# Fitting a nanobody to a Vibrio DNA-J related domain

The surface this nanobody covers is a largely helical patch on a DNA-J related domain-containing protein from Vibrio. It presents a tryptophan and several leucines, along with polar and charged side chains and neighboring loops.

Target sequence: MTGSTECEVKSHRQADNPLLWSVLHLIENNVDGLKIHTLASQLADAGLIPSLDESPEKDLFKRNFLLMNALYQLQELLIPEKWLQVEAMNIQLFSYRSGENAIDKNNPLREYYLDWSHYEADTGEVKRLYG

Starting nanobody (VHH): QVQLQESGGGLVQPGGSLRLSCAASGDTDNIIATGWYRQAPGHQRELVAVKTSRGLSLYTESVKGRFTISRDNARKMVYLQMNSLKPEDTAVYYCNANKYNGVDPPYPFQDYWGQGTQVTVSS

Each chain is numbered sequentially, without an antibody numbering scheme. At the start, the binder's CDR1 loop meets target Trp21 and His25, CDR2 reaches target Glu28 and Leu77, and CDR3 lies near target Leu48 and Pro50. Each mutant is compared with the working design, the best one so far. All structures and binding outcomes here are computer predictions, not measurements.

## 1. N98H

Q: What does N98H, in CDR3, do?

A: It is predicted to be helpful and joins the working design. Both the old asparagine and the new histidine rest against target Trp21. An aromatic ring may suit the tryptophan's flat surface better than a small amide does.

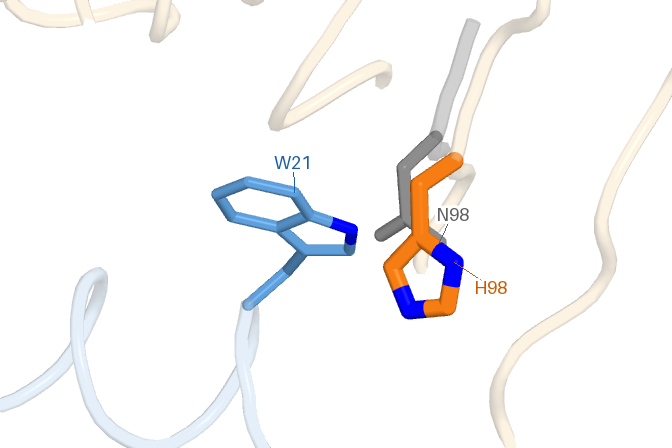
N98H beside target Trp21, with the old side chain gray, the new one orange and the target residue blue. Only one of the repeated predictions is pictured each time, with dashes for its possible hydrogen bonds; only those that persist from model to model count as bonds in the text.

## 2. L56W

Q: How does L56W fare in CDR2?

A: Predicted affinity falls sharply, so the leucine stays. Binder Leu56 touches target Glu28 and Lys82, and tryptophan extends this to target Leu78, Glu81 and Leu93. Although binder Tyr37 gains a hydrogen bond to target Trp21, binder Ser57 loses its backbone hydrogen bond to target Glu81, and binder Leu58 leaves target Leu24. The bulky ring probably displaces its neighbors.

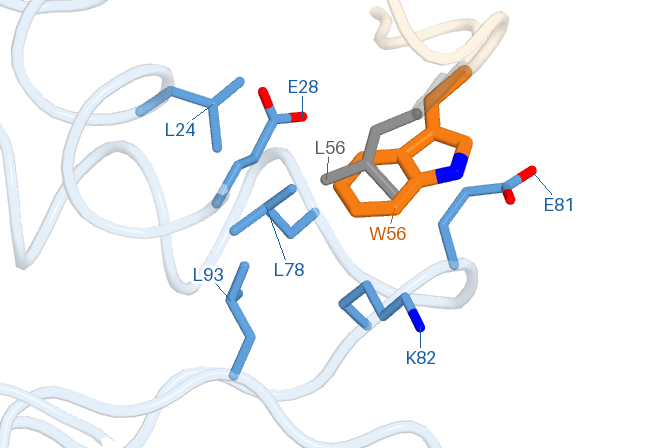
L56W among target Leu24, Glu28, Leu78, Glu81, Lys82 and Leu93.

## 3. Y59M and Y107I

Q: What follows from Y59M in CDR2 with Y107I in CDR3?

A: The pair is predicted to be harmless but is not kept. Methionine preserves the hydrogen bond to target Leu77, which joins two backbones and needs no tyrosine ring. Binder Tyr107 lies against target Leu48 and Pro50, whereas isoleucine only grazes target Ala46 and Leu48.

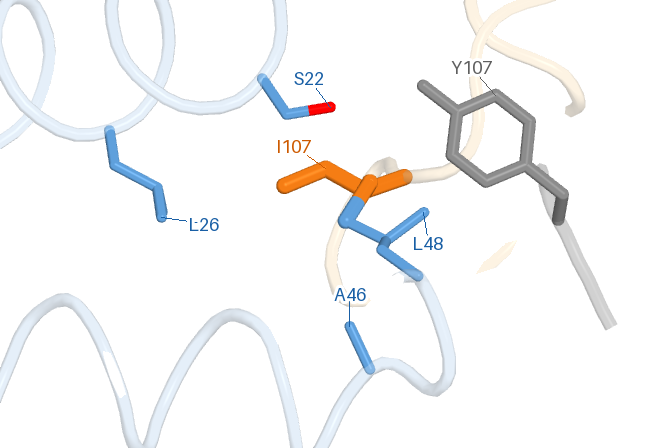
Y107I near target Ser22, Leu26, Ala46 and Leu48, with the old binder overlaid on the new pose.

## 4. I32F and L58I

Q: How does I32F in CDR1 combine with L58I in CDR2?

A: This mutant comes out behind in the prediction and is dropped. In a shifted pose, binder Phe32 keeps target Trp21 and His25 and adds target Leu24, which binder residue 58 loses. Binder Ala33 also parts from target Trp21. The altered shapes may fit this hydrophobic patch less well, though neither change is tested alone.

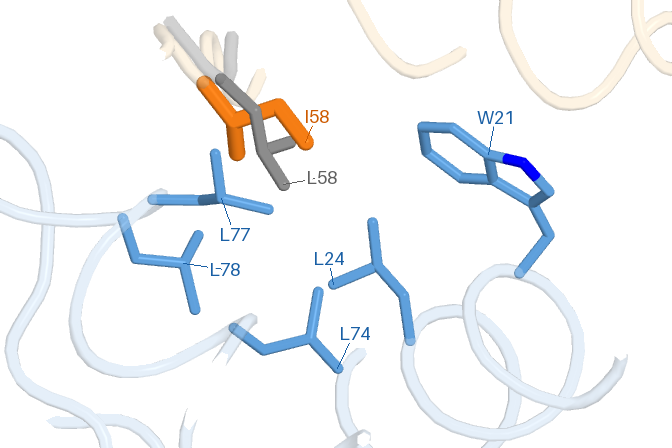
L58I with target Trp21, Leu24, Leu74, Leu77 and Leu78.

## 5. L56K and P108N

Q: What about L56K in CDR2 with P108N in CDR3?

A: The predicted loss is large, and neither is kept. The original leucine meets target Glu28 and Lys82, and the proline meets target Leu48. Both replacements are more polar, but the mutant cannot be placed reliably on the target, so contacts offer no explanation.

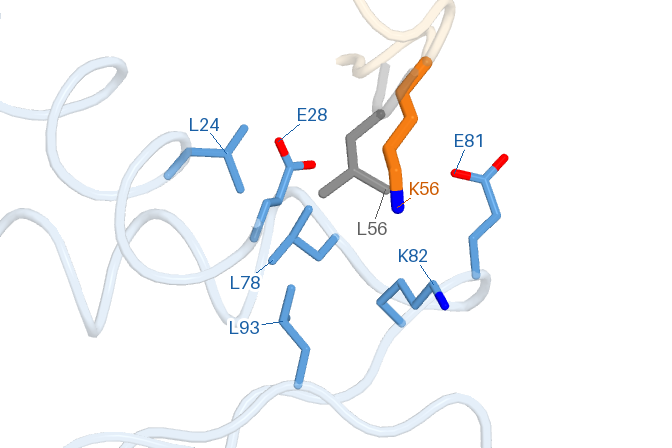
L56K with target residues including Glu28, Glu81 and Lys82.

## 6. P106D and P108G

Q: What happens when CDR3 takes P106D and P108G?

A: Predicted affinity rises, and both enter the working design. Binder Pro106 skims target Gly47 and Pro50, while aspartate finds no lasting partner. Glycine retains only a trace of binder Pro108's contact with target Leu48.

The pose shifts, giving binder Tyr37 a hydrogen bond to target Trp21 but bringing binder Glu61 near the like charge of target Glu76. Removing rigid prolines may let the nanobody settle differently, though the credit cannot be divided.

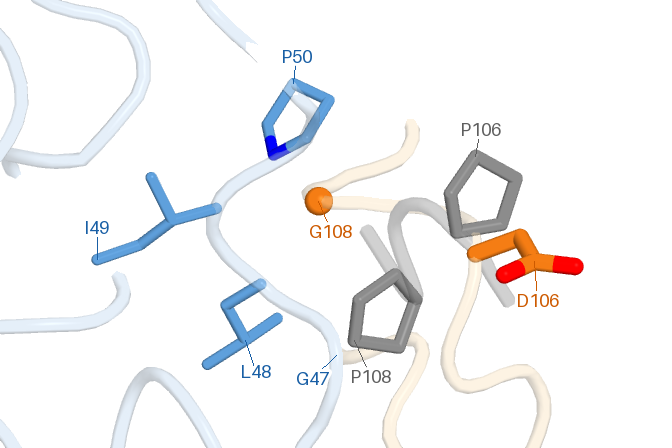
P108G and P106D near target Gly47, Leu48, Ile49 and Pro50, with the old binder overlaid on the new pose.

## 7. D104S

Q: What is the effect of D104S in CDR3?

A: The prediction is essentially level, and the aspartate stays. Neither side chain holds a contact with the target, which may be why removing the charge matters little.

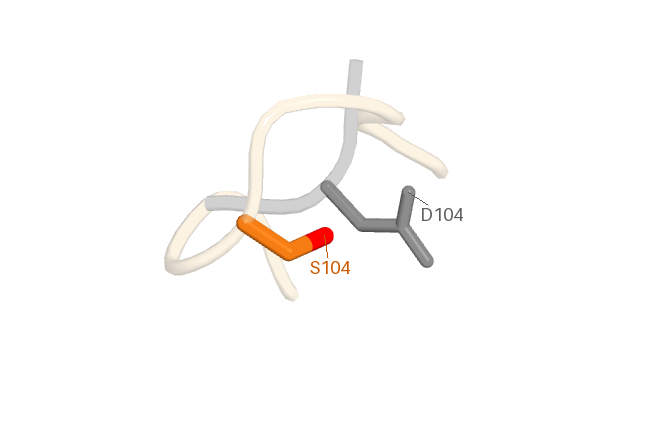
D104S, with the old binder overlaid on the new pose and no target residue near enough to draw.

## 8. T52V and N101R

Q: How do T52V in CDR2 and N101R in CDR3 fare?

A: Together they are predicted to be very harmful and are discarded. Binder Thr52 hydrogen-bonds to target Glu28. Valine, similar in size but lacking the hydroxyl, merely brushes target Trp21, Leu24 and Glu28. The backbone bond between binder Tyr59 and target Leu77 also disappears. Binder residue 101 has no stable contact in either form, making the missing hydroxyl the likelier cause.

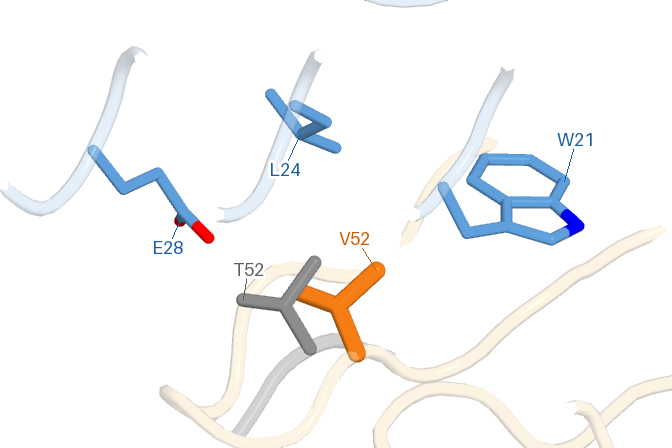
T52V beside target Trp21, Leu24 and Glu28.

## 9. T52F and D111N

Q: What does T52F in CDR2 do alongside D111N in CDR3?

A: The mutant finishes far behind in the prediction and is set aside. Phenylalanine trades the hydrogen bond to target Glu28 for contact with target Trp21 and Leu24. The pose moves, and binder Tyr59 again loses its backbone bond. Binder Asn111 gains just a faint touch on target Pro18. Both replacements of binder Thr52 point to a role for its hydroxyl, though neither is isolated.

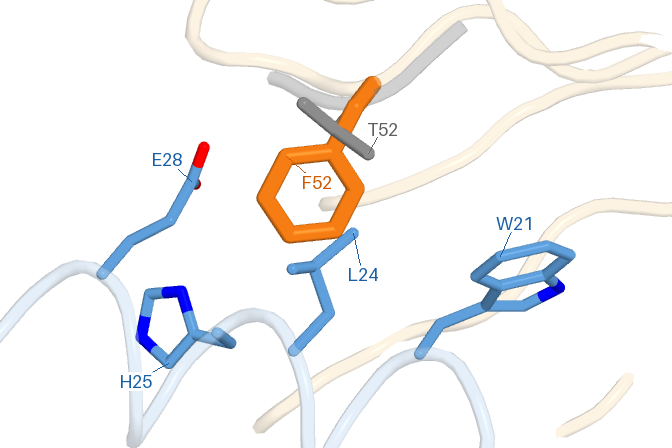
T52F with target Trp21, Leu24, His25 and Glu28.

## 10. Y107P

Q: How does CDR3 respond to Y107P?

A: Predicted affinity holds about steady, and the working design keeps tyrosine. That ring now only skims target Ala46 and Leu48, and proline is similarly marginal at target Gly47, so little seems to be at stake.

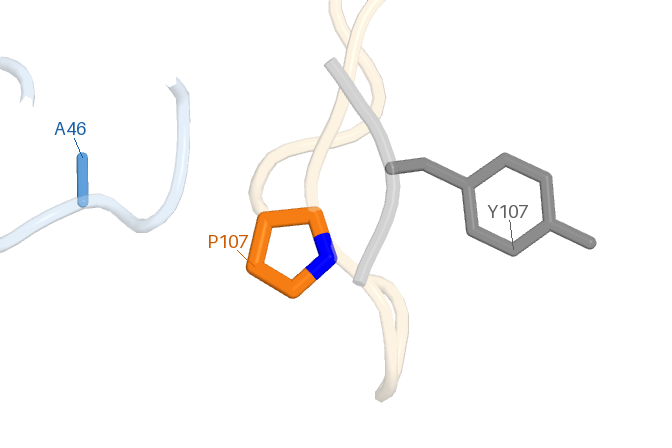
Y107P near target Ala46, with the old binder overlaid on the new pose.

## 11. I32V and Y107G

Q: What comes of I32V in CDR1 with Y107G in CDR3?

A: The result is a predicted loss, so both are dropped. Binder Ile32 spans target Trp21 and His25, but in a shifted pose the shorter valine reaches only the histidine. Glycine swaps the tyrosine's light contacts for another at target Gly47. Since binder position 107 tolerates other changes, the lost tryptophan contact is the stronger suspect, although glycine's flexibility could contribute.

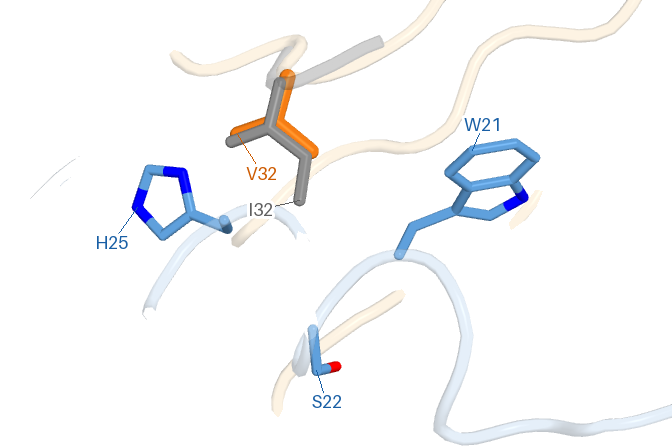
I32V beside target Trp21, Ser22 and His25.

## 12. L58F and D106N

Q: What about L58F in CDR2 with D106N in CDR3?

A: Predicted affinity drops steeply, and the working design stands. Like leucine, phenylalanine meets target Trp21, Leu24, Leu77 and Leu78, while binder residue 106 remains without a steady partner. However, target Leu77 loses both its contact with binder Leu47 and its backbone bond to binder Tyr59. The larger ring may wedge the surfaces apart.

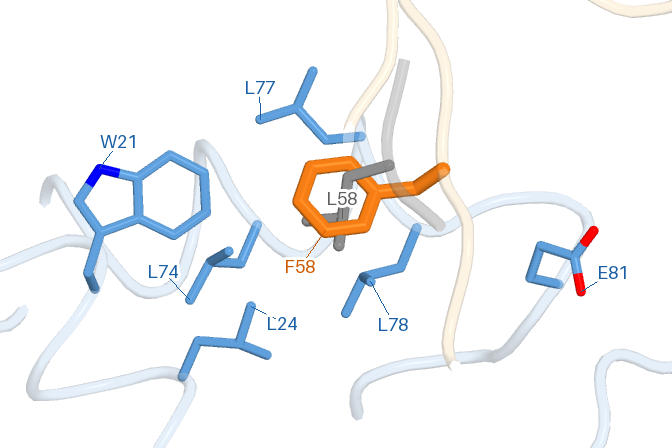
L58F among target Trp21, Leu24, Leu74, Leu77, Leu78 and Glu81.

## 13. G108M and D111Y

Q: What do G108M and D111Y do in CDR3?

A: They bring a large predicted loss and are not kept. Where glycine just grazes target Leu48, methionine lies against target Leu19, Leu48, Ile49 and Pro50. Binder residue 111 has no lasting contact before or after. The pose shifts, but the contacts themselves do not explain the loss.

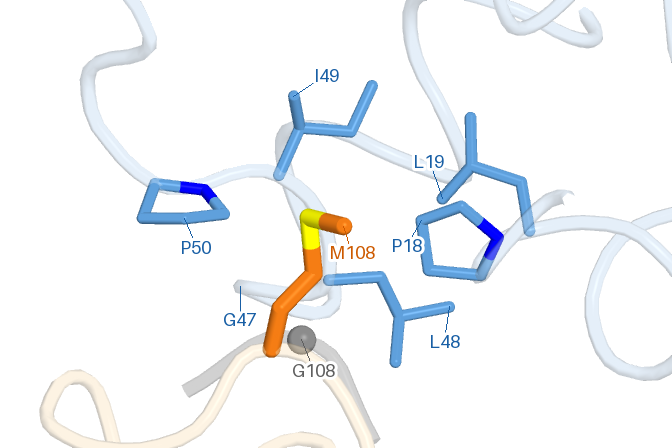
G108M with target Pro18, Leu19, Gly47, Leu48, Ile49 and Pro50.

## 14. S57M and G102M

Q: How does S57M in CDR2 combine with G102M in CDR3?

A: The combination is predicted to be strongly harmful and is discarded. Binder residue 57 goes from a light touch on target Glu81 to a backbone hydrogen bond, while binder residue 102 loses its slight contact with target Ala46. The bond from binder Tyr59 to target Leu77 breaks again, a plausible cost that either change could cause.

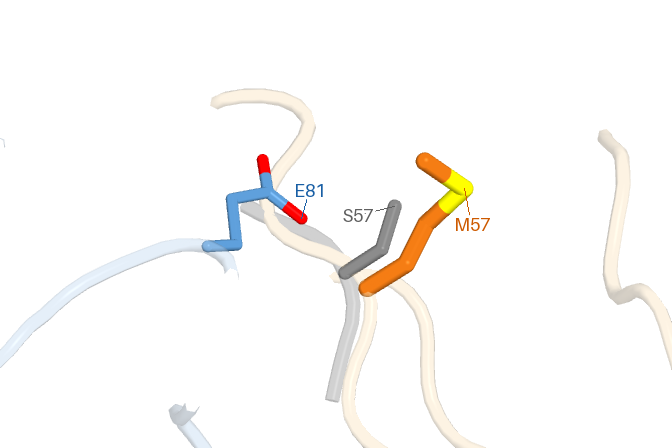
S57M beside target Glu81.

## 15. L56S and F109A

Q: What follows from L56S in CDR2 with F109A in CDR3?

A: This mutant comes out ahead in the prediction and becomes the working design. Serine replaces leucine's packing against target Glu28 and Lys82 with a hydrogen bond to that glutamate. Alanine gives up binder Phe109's contact with target Pro18. A small hydroxyl donor plausibly suits the acidic partner, though either change may supply the gain.

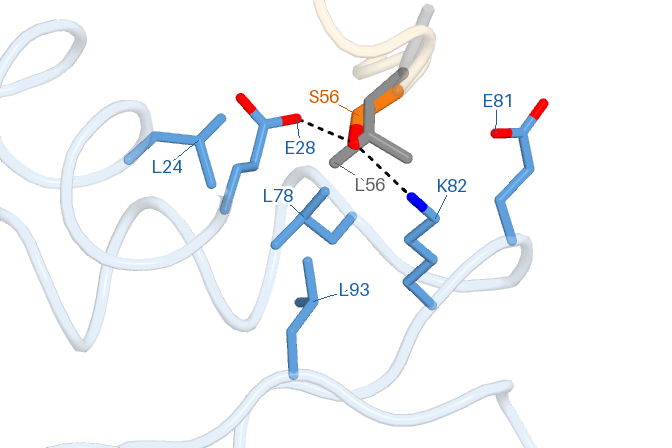
L56S among target Leu24, Glu28, Leu78, Glu81, Lys82 and Leu93.

## The resulting design

The best design carries L56S, N98H, P106D, P108G and F109A. It comes out far ahead of the start in the prediction, with a confidently modelled interface.

Final sequence: QVQLQESGGGLVQPGGSLRLSCAASGDTDNIIATGWYRQAPGHQRELVAVKTSRGSSLYTESVKGRFTISRDNARKMVYLQMNSLKPEDTAVYYCNAHKYNGVDPDYGAQDYWGQGTQVTVSS

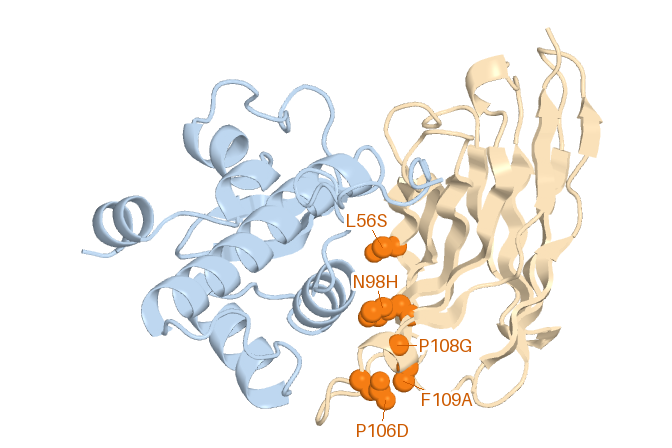
The final complex, with the target pale blue, the binder pale orange and side chains that differ from the start as orange spheres.

## What this target wants

The predictions favor a close fit around target Trp21, supplied by binder Ile32, Ala33, Leu47, Val50, Leu58 and His98, with a hydrogen bond from binder Tyr37. Histidine at 98 is the only gain traced to a single change. Shape appears to matter, since mutants with other hydrophobic residues at binder positions 32 or 58 fall behind.

Target Glu28 appears to prefer small hydroxyl side chains, as in binder Thr52 and Ser56. The predictions also favor keeping the backbone bond from binder position 59 to target Leu77, which tyrosine or methionine can provide. Every mutant seen to lose it falls far behind.

Around this core, binder Arg45 forms a salt bridge with target Asp16, binder Arg54 hydrogen-bonds to target Asn29, and binder Lys64 bonds to the backbone of target Glu76 and Ile79. Binder Tyr100 covers target Ser22, His25 and Leu48. Alternatives at these positions are untested.

In CDR3, binder positions 104 and 107 tolerate some variation, and aspartate at 106 with glycine at 108 is favored over the prolines. The predictions argue against large rings at binder positions 52, 56 and 58, and against adding bulk merely to touch more of the target.